# Mutating a minibinder against a DUF2188 domain-containing protein

The target was a DUF2188 domain-containing protein from Bacillaceae.

Target sequence: MANSKDNIPSDEQEQYFKDRAGTEEARFHVVPHDEEGWAVKKEGQNEPEFTAETRSDAVEKAKSMAEDAGTMAILHNEDGKIEDLVNYENK

Starting binder sequence: SNEQEKLERFLEQRLDEIEDNVENAVDGTEDKSLQLKKQIIDYVIEDAEHFEKGLKKFKSRLEKNVFKRLLKRTKKLLKEARDYKKKLQ

The two are predicted to dock like this:
């Protein structure tokens, strides 16, 4: 019981920084993307979940993903600043 | 080591993102409704608090001076965000 090291996740620290306080899932961000225009990314991850040429398409996708996951969508503008928050977390 | 360097780079990048969001919350939202300002500041505080907890939890995996530097940056950002939040009320 005290020697459960074989059951420890291989990258516990990375998973910790992807988790949000009180949730198991990262929140979704809409951010500018150098090559594709706009990206939807999970907070703490570099890989996009979705890319689009327009911000409106990325926002629509991020809201859908956040709603399905019961988390938040953080919507950035073209300067990278937070423009809006959409909160689907249950109270 | 290479793995230590990767972790430290990841943490610095994540803290840079947190810092940008805190600065945006305290200075980049003046045209937003009070309710939205409160939501944004609460979000950035929670994000920074989560990061601070992670630094302490994984302290032993970090070079001592990197840990101290990242923790100091994080605490400064938290103070800035919390001071701003008090002004919103």

All structures and outcomes described here were computed, so they reflect predictions about the interface rather than measurements of binding.

## Trial 1: K to R at position 6

K6, in the binder's first helix, had no steady contact with the target. Mutating it to arginine left predicted binding about the same, and the starting sequence remained the working design. R6 formed a salt bridge with target E14, but a charge pair can add little when water competes for both partners, as may have happened here.

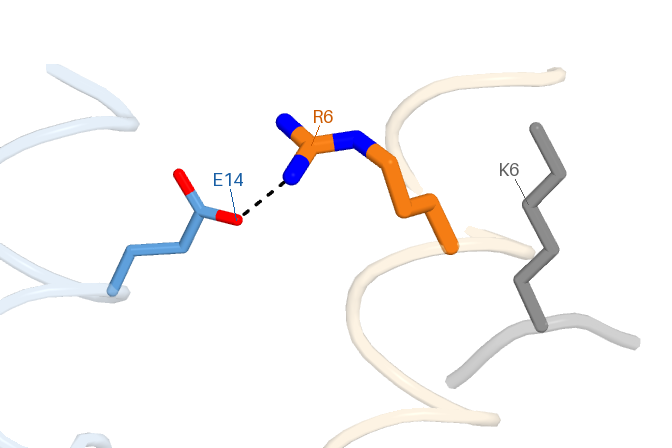
K to R at position 6 beside target E14, with the old side chain gray, the new one orange and the target residue blue. Throughout, dashed lines are the polar contacts of just the one model drawn; only those that persist from model to model count as bonds in the text.

## Trial 2: Y to S at position 43

Y43, in the binder's second helix, hydrogen-bonded to target H29 and E43 and packed against target E43, I74 and I82. With serine there, predicted binding was far weaker, and the mutation was dropped. The binder could not be placed reliably, leaving no new contacts to interpret. Serine retains a hydroxyl, but probably could neither reach the polar partners nor cover the isoleucines as the ring had.

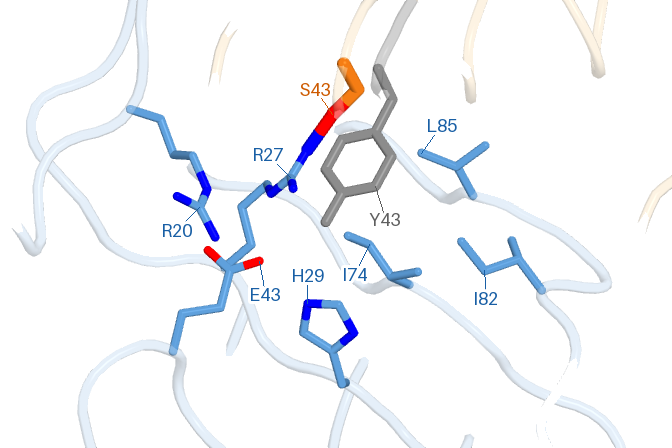
Y to S at position 43, with target R20, R27, H29, E43, I74, I82 and L85.

## Trial 3: G to F at position 54

Binder G54, in the second helix, made only a hydrogen bond from its backbone to target Y16. Predicted affinity rose with phenylalanine, which entered the working design.

F54 lay against target Q15 and Y16, probably burying surface that glycine had left open. Elsewhere, binder Q13 and E17 gained hydrogen bonds to the backbone of target G44, while binder K32 lost its salt bridge with target E83.

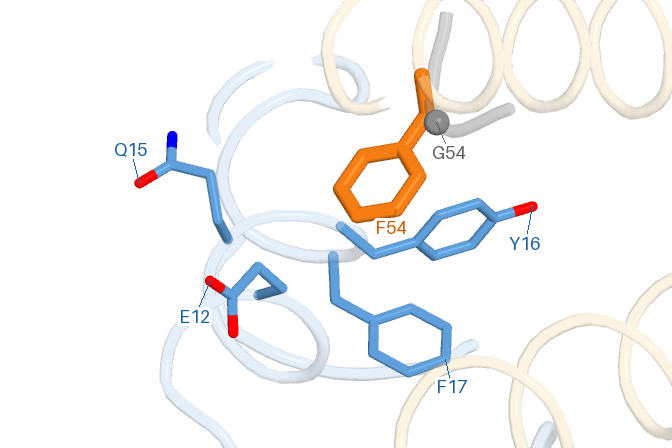
G to F at position 54, with target E12, Q15, Y16 and F17.

## Trial 4: N to V at position 21, K to I at position 32, Y to D at position 43

Binder N21, in the first helix, grazed target H29, H76 and I82. The binder's loop residue K32 contacted target E83 and hydrogen-bonded to the I82 backbone. Binder Y43 made its two hydrogen bonds and rested on target R27, M72, I74, I82 and L85. The three mutations together were predicted to be severely damaging and were discarded.

V21 packed against target I82, but I32 only brushed it, and D43 scarcely reached target R27 and M72. Losing the tyrosine is the likeliest cause given trial 2, and a carboxylate near target E43 may have added repulsion, although the effects were not separated.

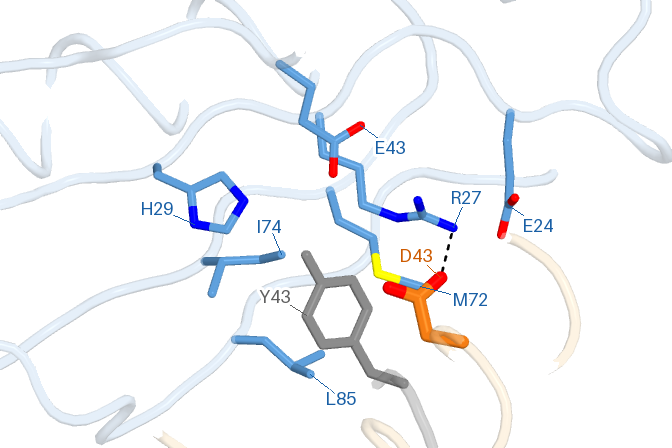
Y to D at position 43, with target E24, R27, H29, E43, M72, I74 and L85.

## Trial 5: E to H at position 17, H to L at position 50, F to I at position 54

Binder E17 hydrogen-bonded to the backbone of target G44. In the binder's second helix, H50 bonded to the backbone of target Y16 and contacted Y16, D19 and R20, while F54 covered target Q15 and Y16. Predicted affinity fell, and none of the mutations was kept.

The binder shifted. H17 had no steady partner, L50 met target R20 and A21 without the hydrogen bond, and I54 touched only target Y16. Losing the bonds to the target backbone plausibly contributed, but no single mutation can be blamed.

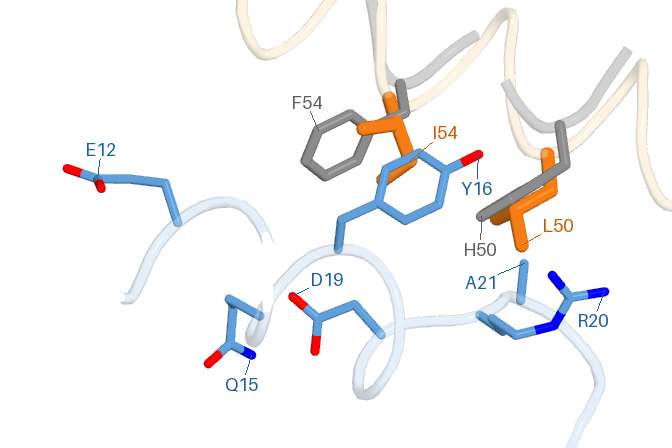
H to L at position 50 and F to I at position 54, with target E12, Q15, Y16, D19, R20 and A21.

## Trial 6: D to N at position 47

Binder D47, in the second helix, formed a salt bridge with target R20 but sat near the negative charge of target E43. Asparagine was predicted to be tolerated, with no clear gain, so the working design kept aspartate. N47 hydrogen-bonded to target R20 and R27. Those bonds and the relief of repulsion may have offset the lost salt bridge.

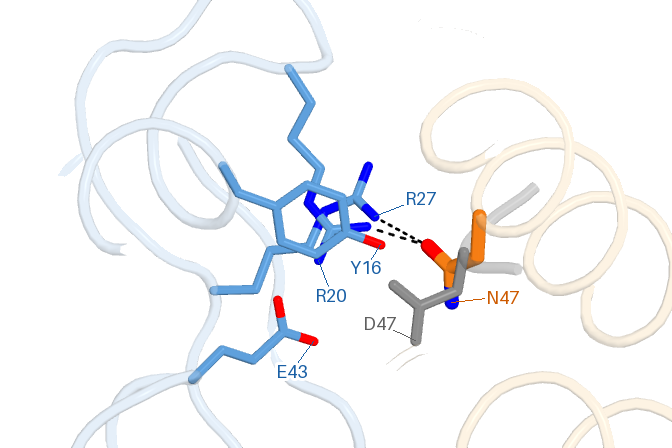
D to N at position 47, with target Y16, R20, R27 and E43.

## Trial 7: R to H at position 14, N to T at position 21, I to T at position 40

Binder R14, in the first helix, touched target Y16 and formed a salt bridge with target E43, close to the like-charged target R20. Binder N21 made only glancing contacts, and binder I40, in the second helix, packed against target I82 and L85. Predicted binding was weaker for this combination, which was set aside.

H14 hydrogen-bonded to target Y16 and contacted target F17, while T21 grazed target I82. T40 retained target I82 but lost L85. A smaller, polar residue probably suited that hydrophobic patch poorly, though the other mutations may have contributed.

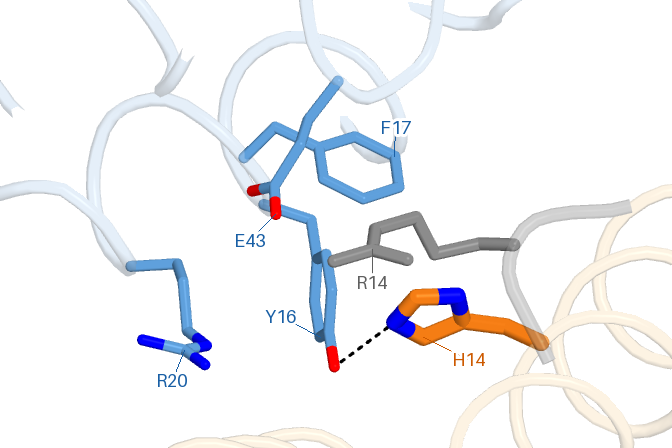
R to H at position 14, with target Y16, F17, R20 and E43.

## Trial 8: Q to R at position 13, D to L at position 27, F to Y at position 54

In the binder's first helix, Q13 hydrogen-bonded to target N46 and the G44 backbone, and D27 formed a salt bridge with target K81. Binder F54 lay on target Q15 and Y16. These mutations were jointly predicted to be damaging and were not adopted.

R13 and L27 only skimmed target N46 and K81, respectively. Y54 preserved the ring's packing and added hydrogen bonds to the backbone of target E12 and Y16, but binder Y43 lost its packing against target M72 and I82. The combined losses may have outweighed the new bonds.

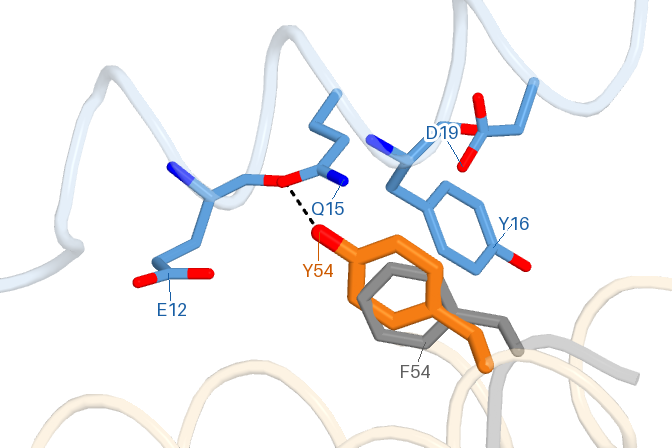
F to Y at position 54, with target E12, Q15, Y16 and D19.

## Trial 9: N to Q at position 24

Binder N24, in the first helix, sat against target G80 and K81, hydrogen-bonded to the G80 backbone and shared a backbone-to-backbone bond with target I82. Predicted affinity fell with glutamine, so asparagine stayed. Q24 still touched target K81 and bonded to the I82 backbone, but no longer engaged G80. The extra methylene probably spoiled a close fit to this target loop.

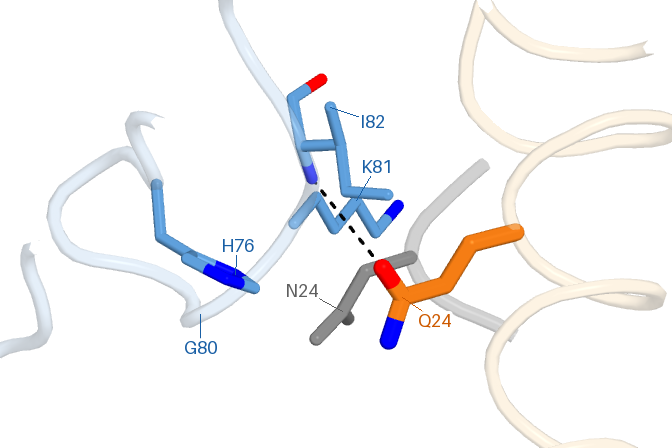
N to Q at position 24, with target H76, G80, K81 and I82.

## Trial 10: Q to K at position 13

Binder Q13, with its hydrogen bonds to target G44 and N46, was here mutated alone. Lysine gave weaker predicted binding and was rejected. K13 made only faint contact with target N46, much as arginine had. The neutral amide, which can both donate and accept hydrogen bonds, seemed to fit better than a long, positive side chain.

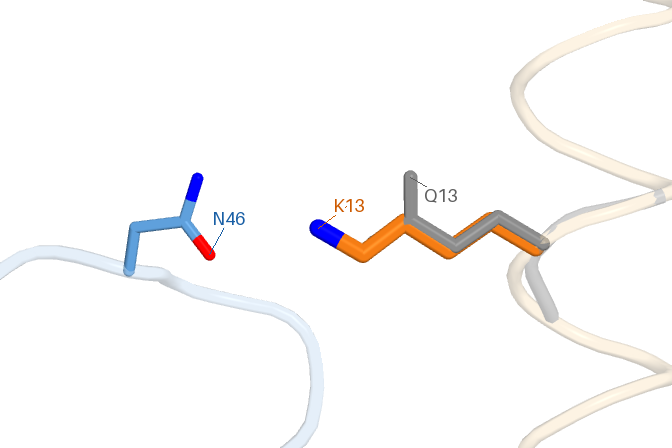
Q to K at position 13, with target N46 and the old binder superimposed on the new pose.

## Trial 11: D to W at position 47

Binder D47 was paired with target R20, near target E43. Predicted affinity fell sharply with tryptophan, and the working design was unchanged. W47 packed against target R20 without the salt bridge, and binder F10 lost contact with target F17. Since asparagine had been tolerated, bulk in this polar site is a likelier explanation than loss of charge alone.

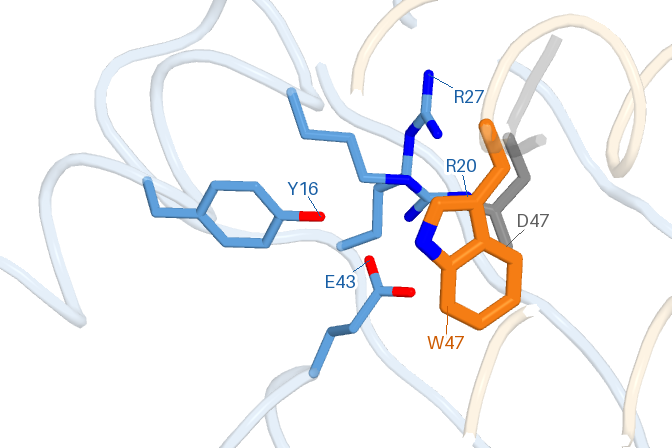
D to W at position 47, with target Y16, R20, R27 and E43.

## Trial 12: I to F at position 40

Binder I40 rested on target I82 and L85. Phenylalanine was predicted to be damaging and was not retained. F40 touched the same two residues, so its own contacts did not explain the result. The larger ring may have altered how the helices sat, as binder Q13 lost its hydrogen bonds and binder R14 its packing against target E43.

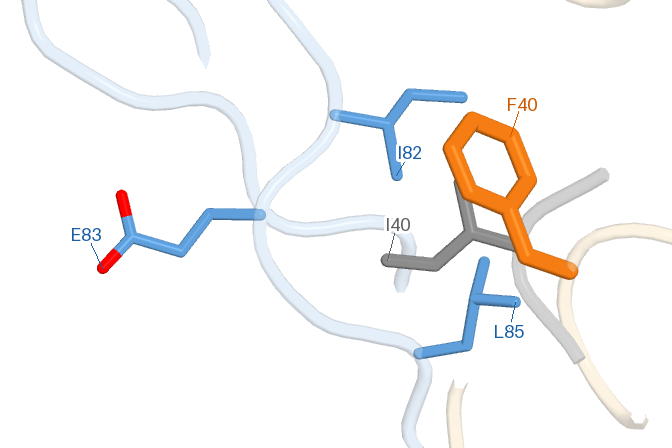
I to F at position 40, with target I82, E83 and L85.

## Trial 13: F to N at position 54

Binder F54 packed against target Q15 and Y16. Predicted affinity held roughly steady with asparagine, and phenylalanine remained in the working design. N54 still contacted target Y16 and added a hydrogen bond to target D19. An aromatic ring therefore seemed dispensable, perhaps because a polar bond could compensate for reduced packing.

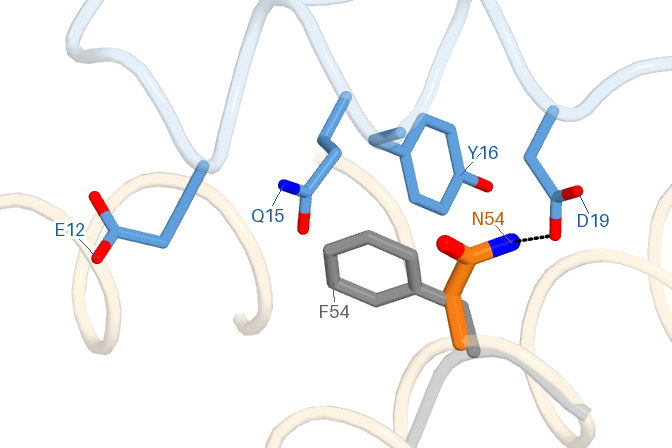
F to N at position 54, with target E12, Q15, Y16 and D19.

## Trial 14: E to D at position 17

From the first helix, binder E17 hydrogen-bonded to the backbone of target G44. Predicted binding was weaker with aspartate, so glutamate was kept. D17 had no steady target contact, and binder Q13 also lost its bonds to target G44 and N46. With the charge unchanged, shorter reach was the probable cause.

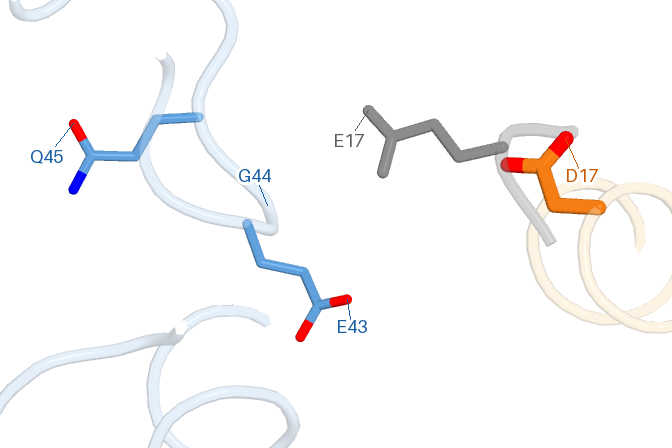
E to D at position 17, with target E43, G44 and Q45.

## Trial 15: F to R at position 51

Binder F51, in the second helix, leaned on target Y16. Arginine lowered predicted affinity and was discarded. R51 maintained that contact and added a hydrogen bond to Y16, but binder F10 lost its packing against target Y16 and F17. F51 may have supported a cluster of aromatic rings that a charged side chain disturbed.

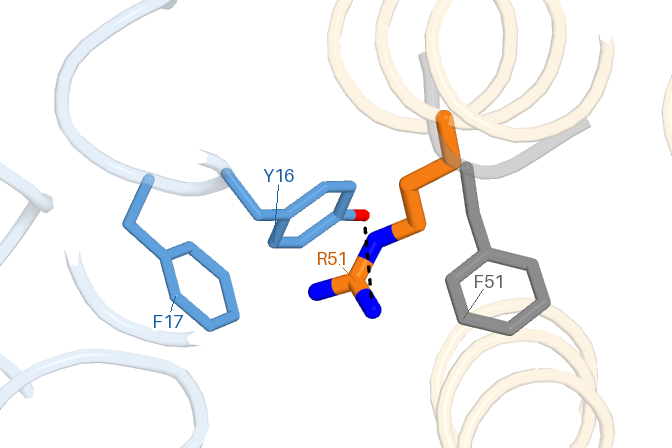
F to R at position 51, with target Y16 and F17.

## Trial 16: R to E at position 14, Q to M at position 39, D to N at position 47

Binder R14 paired with target E43 but lay near target R20, whereas binder D47 paired with R20 but lay near E43. Each thus faced a like charge. Binder Q39, in the second helix, hardly reached target L85. The combination was predicted to be advantageous, and all three mutations joined the working design.

In a shifted pose, binder E14 formed a salt bridge with target R20 and packed against target Y16 and F17. N47 hydrogen-bonded to target R20, and M39 settled against target L85. Removing both repulsions while extending hydrophobic contact plausibly outweighed the loss of binder Q13's hydrogen bonds. N47 alone had made little difference, and the other two mutations were never isolated, so the credit belongs to the set.

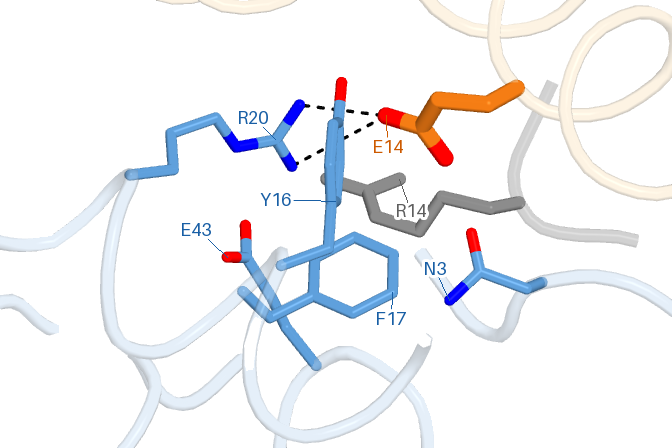
R to E at position 14, with target N3, Y16, F17, R20 and E43.

## Trial 17: T to S at position 29

T29, in the binder's loop, had no lasting contact with the target. Serine left predicted binding essentially unchanged and was not carried forward. S29 likewise found no partner, consistent with a conservative mutation away from the interface.

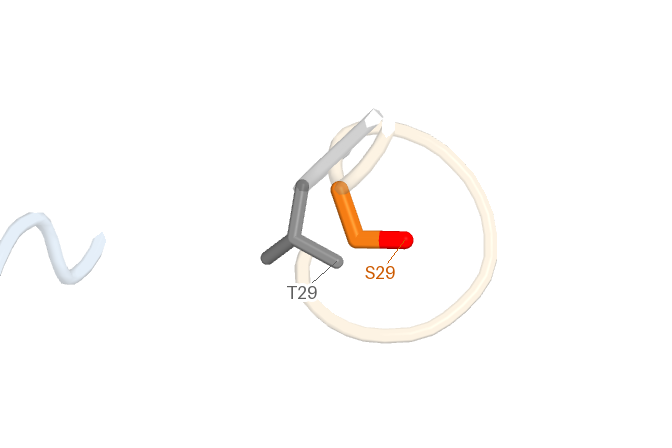
T to S at position 29, with no target residue close enough to be drawn.

## Trial 18: F to K at position 58

Binder F58, in the second helix, lay against target E12. Predicted binding was stronger with lysine, which was adopted. K58 formed a salt bridge with E12, probably a better match for an acidic side chain than a nonpolar ring. Binder R9 also gained a hydrogen bond to the backbone of target D6, and binder Y43 gained one to target H29.

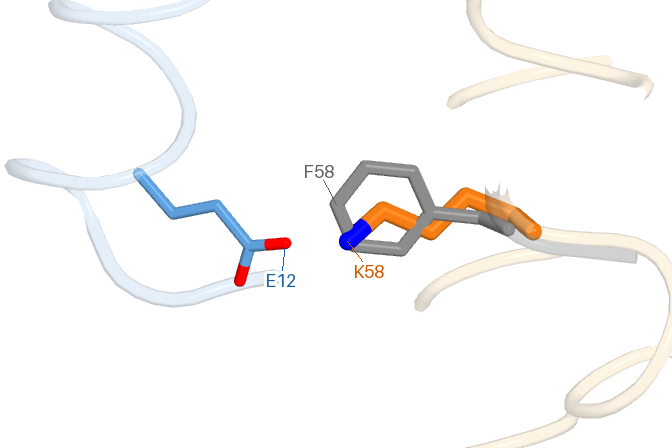
F to K at position 58, with target E12.

## The resulting design

The best design overall came from trial 18. It carried R to E at position 14, Q to M at position 39, D to N at position 47, G to F at position 54 and F to K at position 58. Its predicted binding was far stronger than that of the starting design, and its interface was modelled with confidence.

Final binder sequence: SNEQEKLERFLEQELDEIEDNVENAVDGTEDKSLQLKKMIIDYVIENAEHFEKFLKKKKSRLEKNVFKRLLKRTKKLLKEARDYKKKLQ

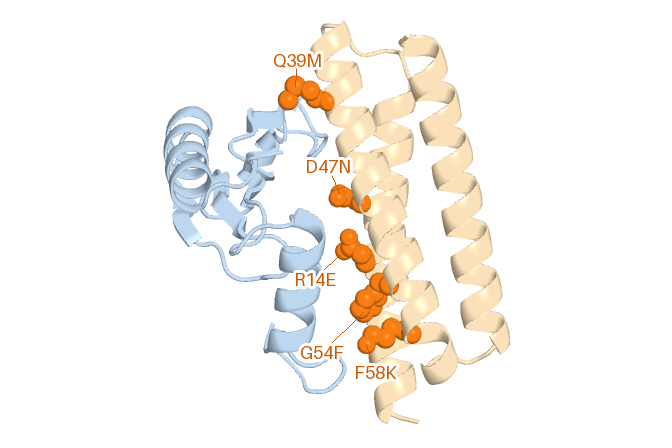
The final complex, with the target pale blue, the binder pale orange and side chains that differ from the start as orange spheres.

## What the predictions favored against this target

The predictions favored tyrosine at binder position 43, covering target M72, I74, I82 and L85 while hydrogen-bonding to target H29 and E43. Both designs with a small residue there had far weaker predicted binding. Beside it, aliphatic side chains suited target I82 and L85: isoleucine was preferred to phenylalanine at binder position 40, and methionine at 39 belonged to a favorable combination.

Around target Y16 and F17, the favored designs had aromatic residues at binder positions 10 and 51 and a histidine at 50 that bonded to the target backbone. Position 54 benefited from a side chain reaching Y16, with phenylalanine and asparagine faring similarly.

Charge was best matched to the whole neighborhood. In the final model, binder E14 and neutral N47 met target R20, binder E46 met target R27, and binder K58 and R61 met target E12.

The predictions argued against tryptophan at binder position 47 and arginine at 51. Before the pose shifted in trial 16, they also disfavored lysine at 13, a shorter acid at 17 and a longer amide at 24, so even conservative mutations could carry a cost. A new hydrogen bond or salt bridge did not by itself ensure higher predicted affinity, particularly when packing was lost elsewhere.